An antibody Fv against a bacterial DUF302 domain-containing protein

The surface this antibody covers on its target, a bacterial DUF302 domain-containing protein, is made mostly of loops and helices. It offers a positively charged lysine and arginine pair, with a largely hydrophobic patch beside it. All structures and binding outcomes here come from computation rather than measurement.

Target sequence: MKQMMLQEKYPVFVLELGKNETSCKTVDDIAAKLKEKIAADKRVAWIAEFDHYAHTQKLGGEIAPEIKAAKNLVFCFGLALPNPNVLAVRPRSIGIADCGEKFVINFMEAPMKPANEAMESWAKALKDLG

Starting design: VH: QITLKESGPTLVKPTQTLTLTCTFSGFSLSTSFVLASWIRQPPGKALEWLASILTSDKKSNNPSLKSRLTVTKDTSKNQVVLTMTNMDPVDTATYYCARIDIENTLYFDFDIWGQGTLVTVSS VL: DIQMTQSPSSLSTSVGDRVTITCRASQDILSFLAWYQQKPGKAPKLLIYAADTLQSGVASRFSGSGSGTDFTFTISSLQPEDVATYFCQQDHSYPDTFGQGTKLEIK

Co-folded model of the target and the binder:
Amino acid sequence: MKQMMLQEKYPVFVLELGKNETSCKTVDDIAAKLKEKIAADKRVAWIAEFDHYAHTQKLGGEIAPEIKAAKNLVFCFGLALPNPNVLAVRPRSIGIADCGEKFVINFMEAPMKPANEAMESWAKALKDLG
Amino acid sequence: QITLKESGPTLVKPTQTLTLTCTFSGFSLSTSFVLASWIRQPPGKALEWLASILTSDKKSNNPSLKSRLTVTKDTSKNQVVLTMTNMDPVDTATYYCARIDIENTLYFDFDIWGQGTLVTVSS
Amino acid sequence: DIQMTQSPSSLSTSVGDRVTITCRASQDILSFLAWYQQKPGKAPKLLIYAADTLQSGVASRFSGSGSGTDFTFTISSLQPEDVATYFCQQDHSYPDTFGQGTKLEIK
């Protein structure tokens, strides 16, 4: 994955995945594979998926023309809630966009290294062709 | 100083139920963020994870033994209890309790172990 | 279940020698691997977690490396007190699984 600064301030990980590089055909296919990875990891729990495209349409908001579908997958690392400040960094989300000939998969850098390693590994596993 | 101590019978007959207790000292199970775990080691063989428990409703058992294992937590006594049914001579092993501190890490390694207790299953 | 294959099963070498032990996982476990030392009649002692991170109070001659499926444990200069059995363990997925162990002896 490529690391970059969103809006010149926010560290994010980005995978641009050509549709010819993956067996996945839709945002839902990608969501299903990532959900399987989350279920296999004993330190992370699935929470929900959020249809960001439908949400924006319901608000009457504009959507960039290249975005054909978009979802956020929501999940949480850790089995404990040791203090209130962890709420600032939990839960985590992976974004998925269908941009026509490619998907874009991204997430904001988490404070804990194993969370970033896990999310990056799940995303890289989507590149299963070629 | 945090310590874990296993207690229970050292000799069990085939088909009997084994009950082992792990007592924690130096911290409180009611206020700590730990997974308590049971691990066994047959003589001269590899360690085998049996079960881990966070709360009465959040626990994991080794699938190969899941129907035989019950793990419970009694925070008022600072204890975790393993129950294993239908004991067989192949279950002869040293049984350890161990903990995983989950407060500040996502690495679920066993950082503190009890001394272990040898349980022999024989007629 | 994730199988952990450890090599060699036993090793006999001299004080001061470099010792290398390997561990292979049957599937990708990222960096969720620990190394333990177990002396006869004693409980295991955690040496390394996260594949490469030394536990507090453990001597700097011990190290670990690797990610994914292939992992290495190293003693840079063997000492007499290092005679023990060494185990790897994956903590990625339940059930937790351990390698068969490497018995280390001094010639």
């Amino acid at each position: 994955m490529k690391q970059m600064m969103l809006q010149e301030k926010y560290p994010v990980f980005v995978l641009e995945l050509g549709k010819n590089e993956t067996s996945c055909k839709t945002v839902d296919d990608i969501a299903a594979k990532l959900k399987e990875k989350i279920a296999a990891d004993k330190r992370v729990a699935w929470i929900a998926e959020f249809d960001h495209y439908a949400h924006t349409q319901k608000l009457g908001g504009e959507i960039a023309p290249e975005i054909k579908a978009a979802k956020n997958l929501v999940f949480c690392f850790g089995l404990a809630l040791p203090n209130p400040n962890v709420l600032a960094v939990r839960p985590r989300s992976i974004g998925i966009a269908d941009c026509g000939e490619k998907f874009v998969i991204n997430f904001m850098e988490a404070p804990m290294k194993p969370a970033n390693e896990a999310m990056e590994s799940w995303a890289k596993a989507l590149k299963d062709l070629g | 100083q945090i310590t874990l101590k296993e207690s229970g019978p050292t000799l069990v007959k085939p088909t009997q139920t084994l009950t082992l207790t792990c007592t924690f000292s130096g911290f409180s199970l009611s206020t700590s963020f730990v997974l308590a775990s049971w691990i066994r080691q047959p003589p001269g063989k590899a360690l085998e994870w049996l079960a881990s428990i966070l709360t009465s409703d959040k626990k994991s058992n080794n699938p190969s033994l899941k129907s035989r294992l019950t793990v419970t937590k009694d925070t008022s006594k600072n204890q975790v209890v393993l129950t294993m049914t239908n004991m067989d001579p192949v279950d002869t092993a040293t049984y350890y309790c161990a903990r995983i501190d989950i407060e500040n890490t996502l690495y679920f390694d066993f950082d503190i172990w009890g001394q272990g207790t040898l349980v022999t299953v024989s007629s | 279940d994730i199988q952990m294959t450890q090599s060699p099963s036993s090793l006999s070498t001299s004080v001061g020698d470099r010792v290398t032990i390997t561990c292979r996982a049957s599937q990708d476990i990222l960096s969720f691997l620990a190394w333990y030392q177990q002396k006869p009649g004693k409980a295991p002692k955690l040496l390394i977690y996260a594949a490469d991170t030394l536990q507090s109070g453990v001597a700097s001659r011990f190290s670990g490396s690797g990610s994914g499926t292939d992992f290495t444990f190293t003693i840079s200069s063997l000492q007499p007190e290092d005679v023990a059995t060494y185990f790897c363990q994956q903590d990625h997925s339940y059930p937790d699984t351990f390698g068969q162990g490497t018995k280390l002896e001094i010639k």

Numbering runs sequentially along each chain, and antibody residues are always marked heavy or light. In the starting design, heavy Phe33, Ile102, Leu106 and Tyr107 cover the target's Phe77, Leu79, Ala80, Pro82, Met112 and Pro114. Light Asp96 and Asp91 form salt bridges with target Lys42 and Arg43 respectively, while heavy Phe108, light Phe32 and light Tyr94 pack around that basic pair.

The first variant, light Y94Q, is a poorer predicted binder than the start. The tyrosine, in CDR-L3, lies against target Lys42, and with glutamine the complex cannot be placed reliably. A flat ring probably supports the lysine's hydrocarbon stem better than a flexible amide does.

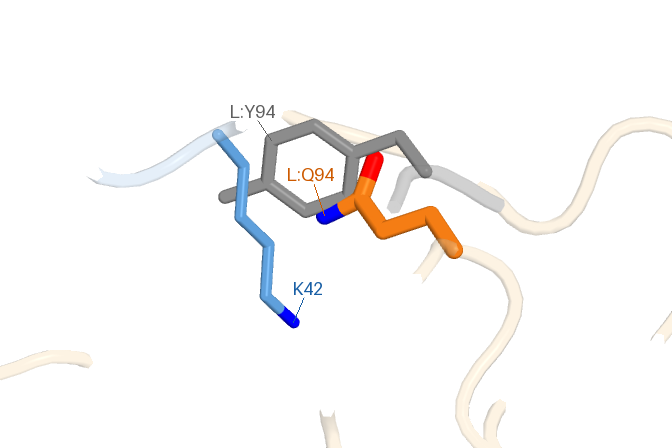
Light Y94Q beside target Lys42, with the old side chain in gray, the new one in orange and the target in blue. In every panel, a dashed line is a polar contact in that particular model; the text goes by what most predictions agree on, which may be fewer bonds.

With light I29V + D91E + S93T, predicted affinity is about the same, so the start is kept. Light position 29 makes no lasting target contact as either residue. The glutamate preserves the salt bridge to target Arg43, and the threonine hydrogen-bonds to the backbone of target Ala40, which the serine only grazed. These conservative mutations seem to be tolerated together without net benefit.

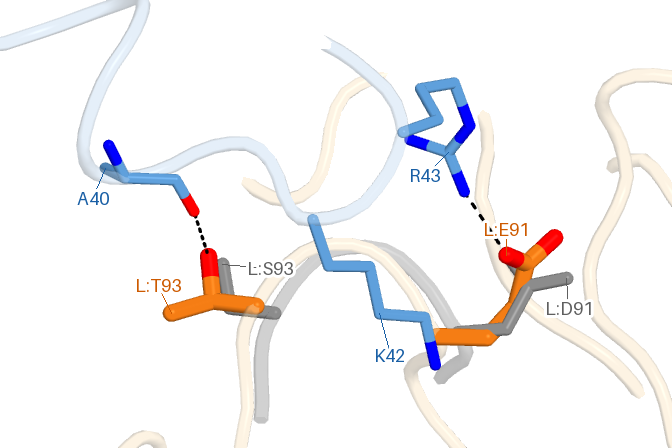
Light D91E and S93T with target Ala40, Lys42 and Arg43.

Heavy I102V + light D91E + light H92D ranks worse than the start. In CDR-H3, the shorter valine holds target Leu79 but loses Ala80. Light Asp92 makes a backbone hydrogen bond with target Arg43, where the histidine had only glancing contact, but this time light Glu91 has no salt bridge. Either the lost packing or the lost charge pair could be responsible.

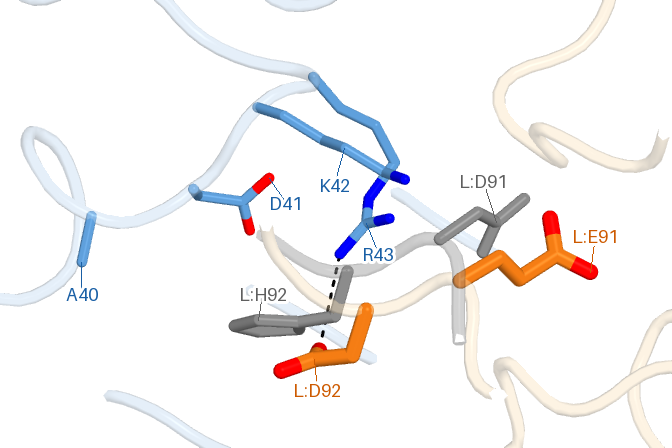
Light D91E and H92D along target Ala40, Asp41, Lys42 and Arg43.

Light S93A + Y94Q + D96Y makes the modelled interaction far weaker. The original residues brushed target Ala40, packed against Lys42 and paired with its charge; the variant gives no dependable structure to compare. Taking both the ring and the carboxylate away from that lysine is a plausible cause, though the individual costs cannot be separated.

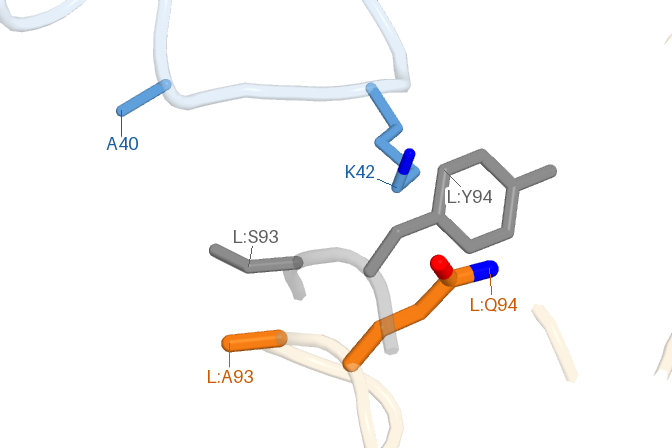
Light Y94Q and S93A near target Ala40 and Lys42.

Light Y94F is a better predicted binder and becomes the best design so far. The ring still rests on target Lys42, now without its hydroxyl. Nearby, light His92 gains packing against target Asp41 and a main-chain hydrogen bond with Lys42, and light Ser31 adds a backbone hydrogen bond with target Glu117. The benefit may come from the light chain settling differently.

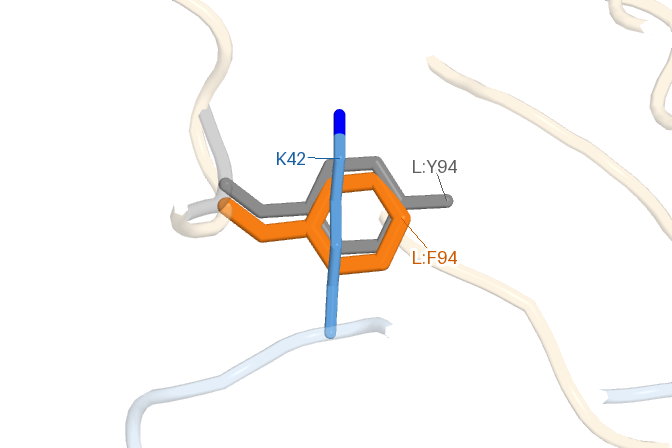
Light Y94F next to target Lys42.

On that background, heavy F108L + light F32Y + light F94Y ranks better and is carried forward, including the return to tyrosine at light 94. Each position keeps its target partners: Lys42, Arg43 and Leu79 for heavy 108, Arg43 and Pro114 for light 32, and Lys42 for light 94. Light His92 picks up target Ala40, while light Leu30 and Ser31 let go of target Glu117. These contacts do not show which mutation helps.

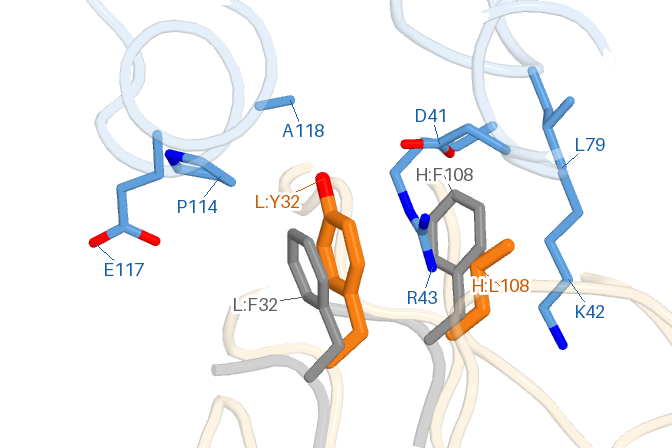
Heavy F108L and light F32Y among target residues including Lys42, Arg43, Leu79 and Pro114.

The variant light S93V is far less likely to bind, by the model. In the best design so far, the serine hydrogen-bonds to the backbone of target Ala40. Valine touches that residue but has no hydroxyl to offer, and packing is also lost between light His92 and target Ala40 and between heavy Leu106 and target Arg43. A preference for a small hydroxyl side chain would fit the earlier tolerance of threonine.

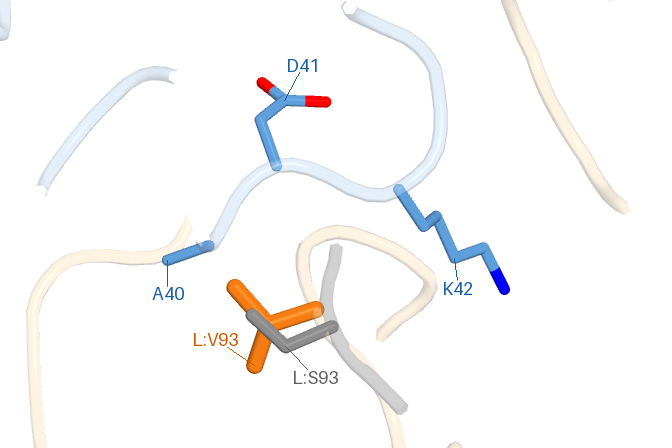
Light S93V with target Ala40, Asp41 and Lys42.

Heavy L108F, which restores the starting residue, lowers predicted affinity, so leucine stays. Both side chains touch target Lys42, Arg43 and Leu79, so the difference may be one of shape, with leucine fitting more easily than a rigid ring. This isolates heavy Leu108 as a useful part of the earlier triple mutation, while the contribution of light Tyr32 remains open.

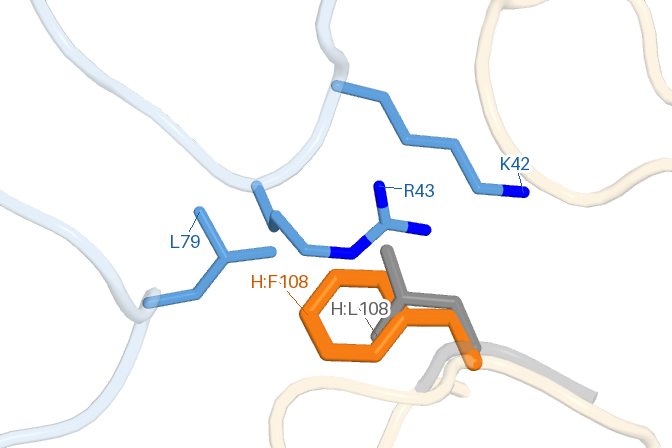
Heavy L108F against target Lys42, Arg43 and Leu79.

With light D91G, the modelled interaction gets much weaker. The aspartate held target Arg43 through a salt bridge and a backbone hydrogen bond, whereas glycine merely skims Lys42. Light Tyr32 also comes away from target Pro114. The arginine has lost its charge partner, and glycine may loosen CDR-L3 as well.

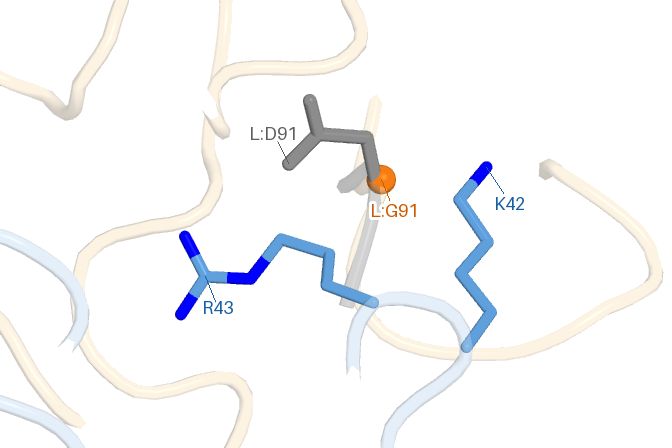
Light D91G beside target Lys42 and Arg43.

Heavy I102M ranks worse than the best design so far. Like valine before it, methionine keeps target Leu79 and gives up Ala80. Other packing goes too: heavy Phe33 with target Pro82, heavy Leu106 with target Arg43, and heavy Leu108 with target Leu79. Hydrophobicity alone seems insufficient here, and isoleucine's length and branching may help seat its neighbours.

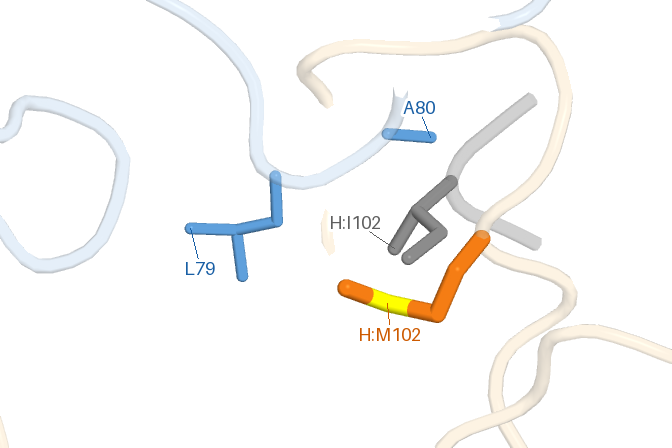
Heavy I102M with target Leu79 and Ala80.

Heavy L106V + heavy Y107F + light Y94A is a much poorer predicted binder. The valine retains the backbone hydrogen bond and the hydrophobic partners but no longer packs against target Arg43, and the phenylalanine stays on target Pro114. The alanine hardly reaches target Lys42, and light Tyr32 loses target Pro114. New contacts elsewhere, with target Asp41, Pro82 and Glu117, do not compensate. Thinner packing around the basic pair is a reasonable explanation, without singling out one mutation.

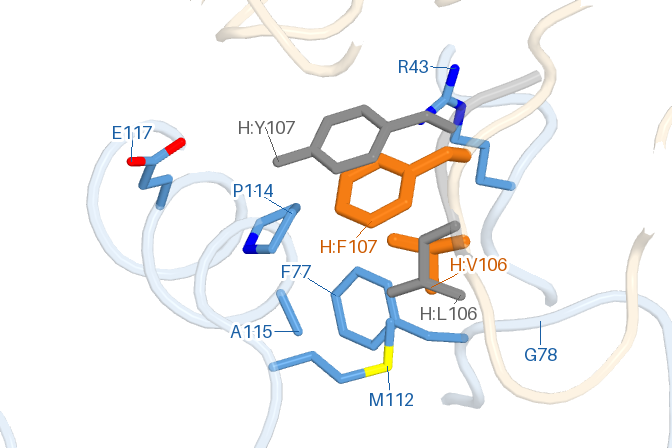
Heavy L106V and Y107F among target residues including Arg43, Phe77, Met112 and Pro114.

For heavy I100T, predicted affinity is higher, and this variant becomes the best design so far. Neither isoleucine nor threonine makes a persistent target contact from this position near the base of CDR-H3, so direct contacts do not explain the gain. The smaller, more polar side chain might change how the loop sits.

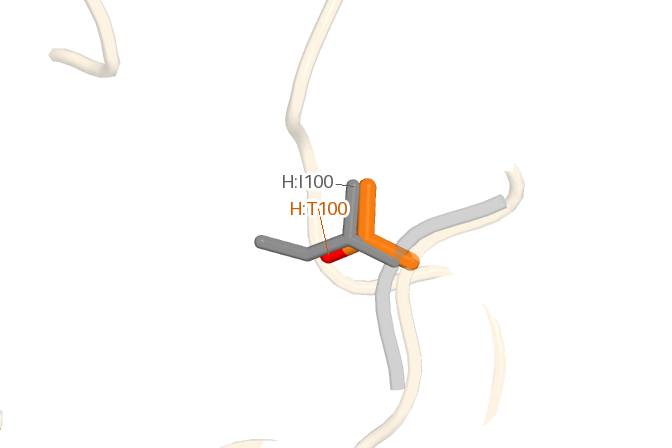
Heavy I100T, with no target residue near enough to draw.

Against that design, heavy E103L + heavy L106K + light D28Q ranks far worse. Heavy position 103 only brushes target Pro82 either way. Heavy Leu106 had a backbone hydrogen bond with target Arg43 and packed against it, Phe77, Met112, Pro114 and Ala115; lysine keeps just faint contact with Arg43 and Pro114. Light Gln28 loses the aspartate's hydrogen bond to target Ser121. Putting a charge into a hydrophobic patch beside an arginine is probably the main cost, though it is not tested alone.

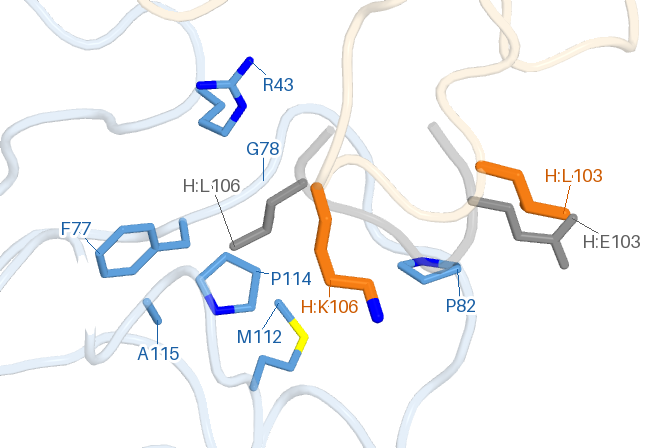
Heavy L106K and E103L with target residues including Arg43, Phe77, Pro82, Met112 and Pro114.

Heavy I102P + heavy L108F + light D91G has far lower predicted affinity. The replaced residues covered target Leu79, Ala80 and the basic pair, and no trustworthy arrangement emerges for the variant. Two of these mutations were already unfavorable singly, and proline may additionally constrain the CDR-H3 backbone.

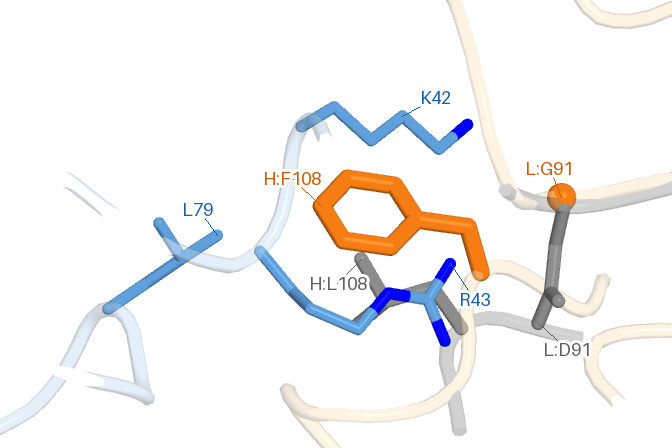
Heavy L108F and light D91G near target Lys42, Arg43 and Leu79.

Light D91E on its own leaves the modelled interaction essentially unchanged, and aspartate is retained. Glutamate makes the same salt bridge and backbone hydrogen bond with target Arg43. Set beside the glycine result, this suggests that the carboxylate matters more than the exact length of the side chain.

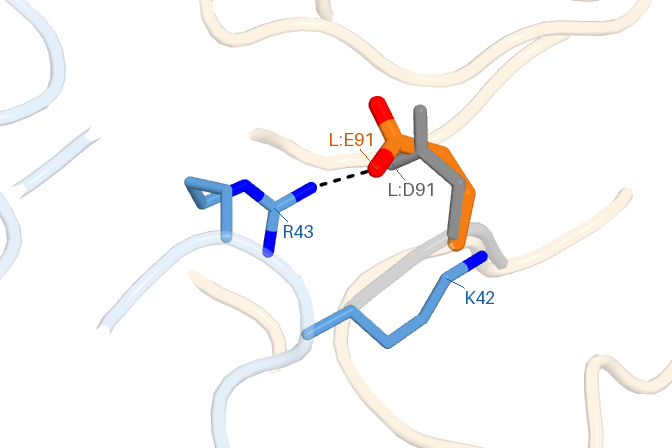
Light D91E with target Lys42 and Arg43.

The best design overall carries heavy I100T + heavy F108L + light F32Y. It is a far better predicted binder than the start, and its interface is modelled with confidence.

Final design: VH: QITLKESGPTLVKPTQTLTLTCTFSGFSLSTSFVLASWIRQPPGKALEWLASILTSDKKSNNPSLKSRLTVTKDTSKNQVVLTMTNMDPVDTATYYCARTDIENTLYLDFDIWGQGTLVTVSS VL: DIQMTQSPSSLSTSVGDRVTITCRASQDILSYLAWYQQKPGKAPKLLIYAADTLQSGVASRFSGSGSGTDFTFTISSLQPEDVATYFCQQDHSYPDTFGQGTKLEIK

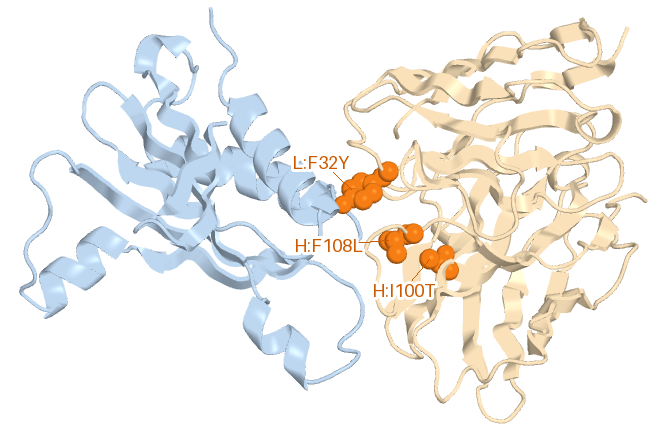
The whole final complex, with the target in pale blue, the antibody in pale orange and the side chains that differ from the start as orange spheres.

The predictions favor a binder that meets the target's Lys42 and Arg43 with both charge and packing. That means an acid at light 91, either aspartate or glutamate, and an aromatic ring at light 94, with leucine preferred over phenylalanine at heavy 108. Light Asp96 pairs with the lysine and light Tyr32 lies against the arginine, although neither is tested alone. A small hydroxyl side chain at light 93 suits the backbone of target Ala40.

Over the hydrophobic patch, the predictions favor closely fitting aliphatic residues: isoleucine at heavy 102 for target Leu79 and Ala80, and, on evidence from combined mutations, leucine at heavy 106 for target Phe77, Met112 and Pro114. The rings of heavy Phe33 and Tyr107 complete that cover, and threonine is preferred to isoleucine at heavy 100, away from the contact surface. The changes to avoid are those that strip acids or rings from around the basic pair, remove the hydroxyl at light 93, reshape heavy 102 or, probably, bring a positive charge into the hydrophobic patch.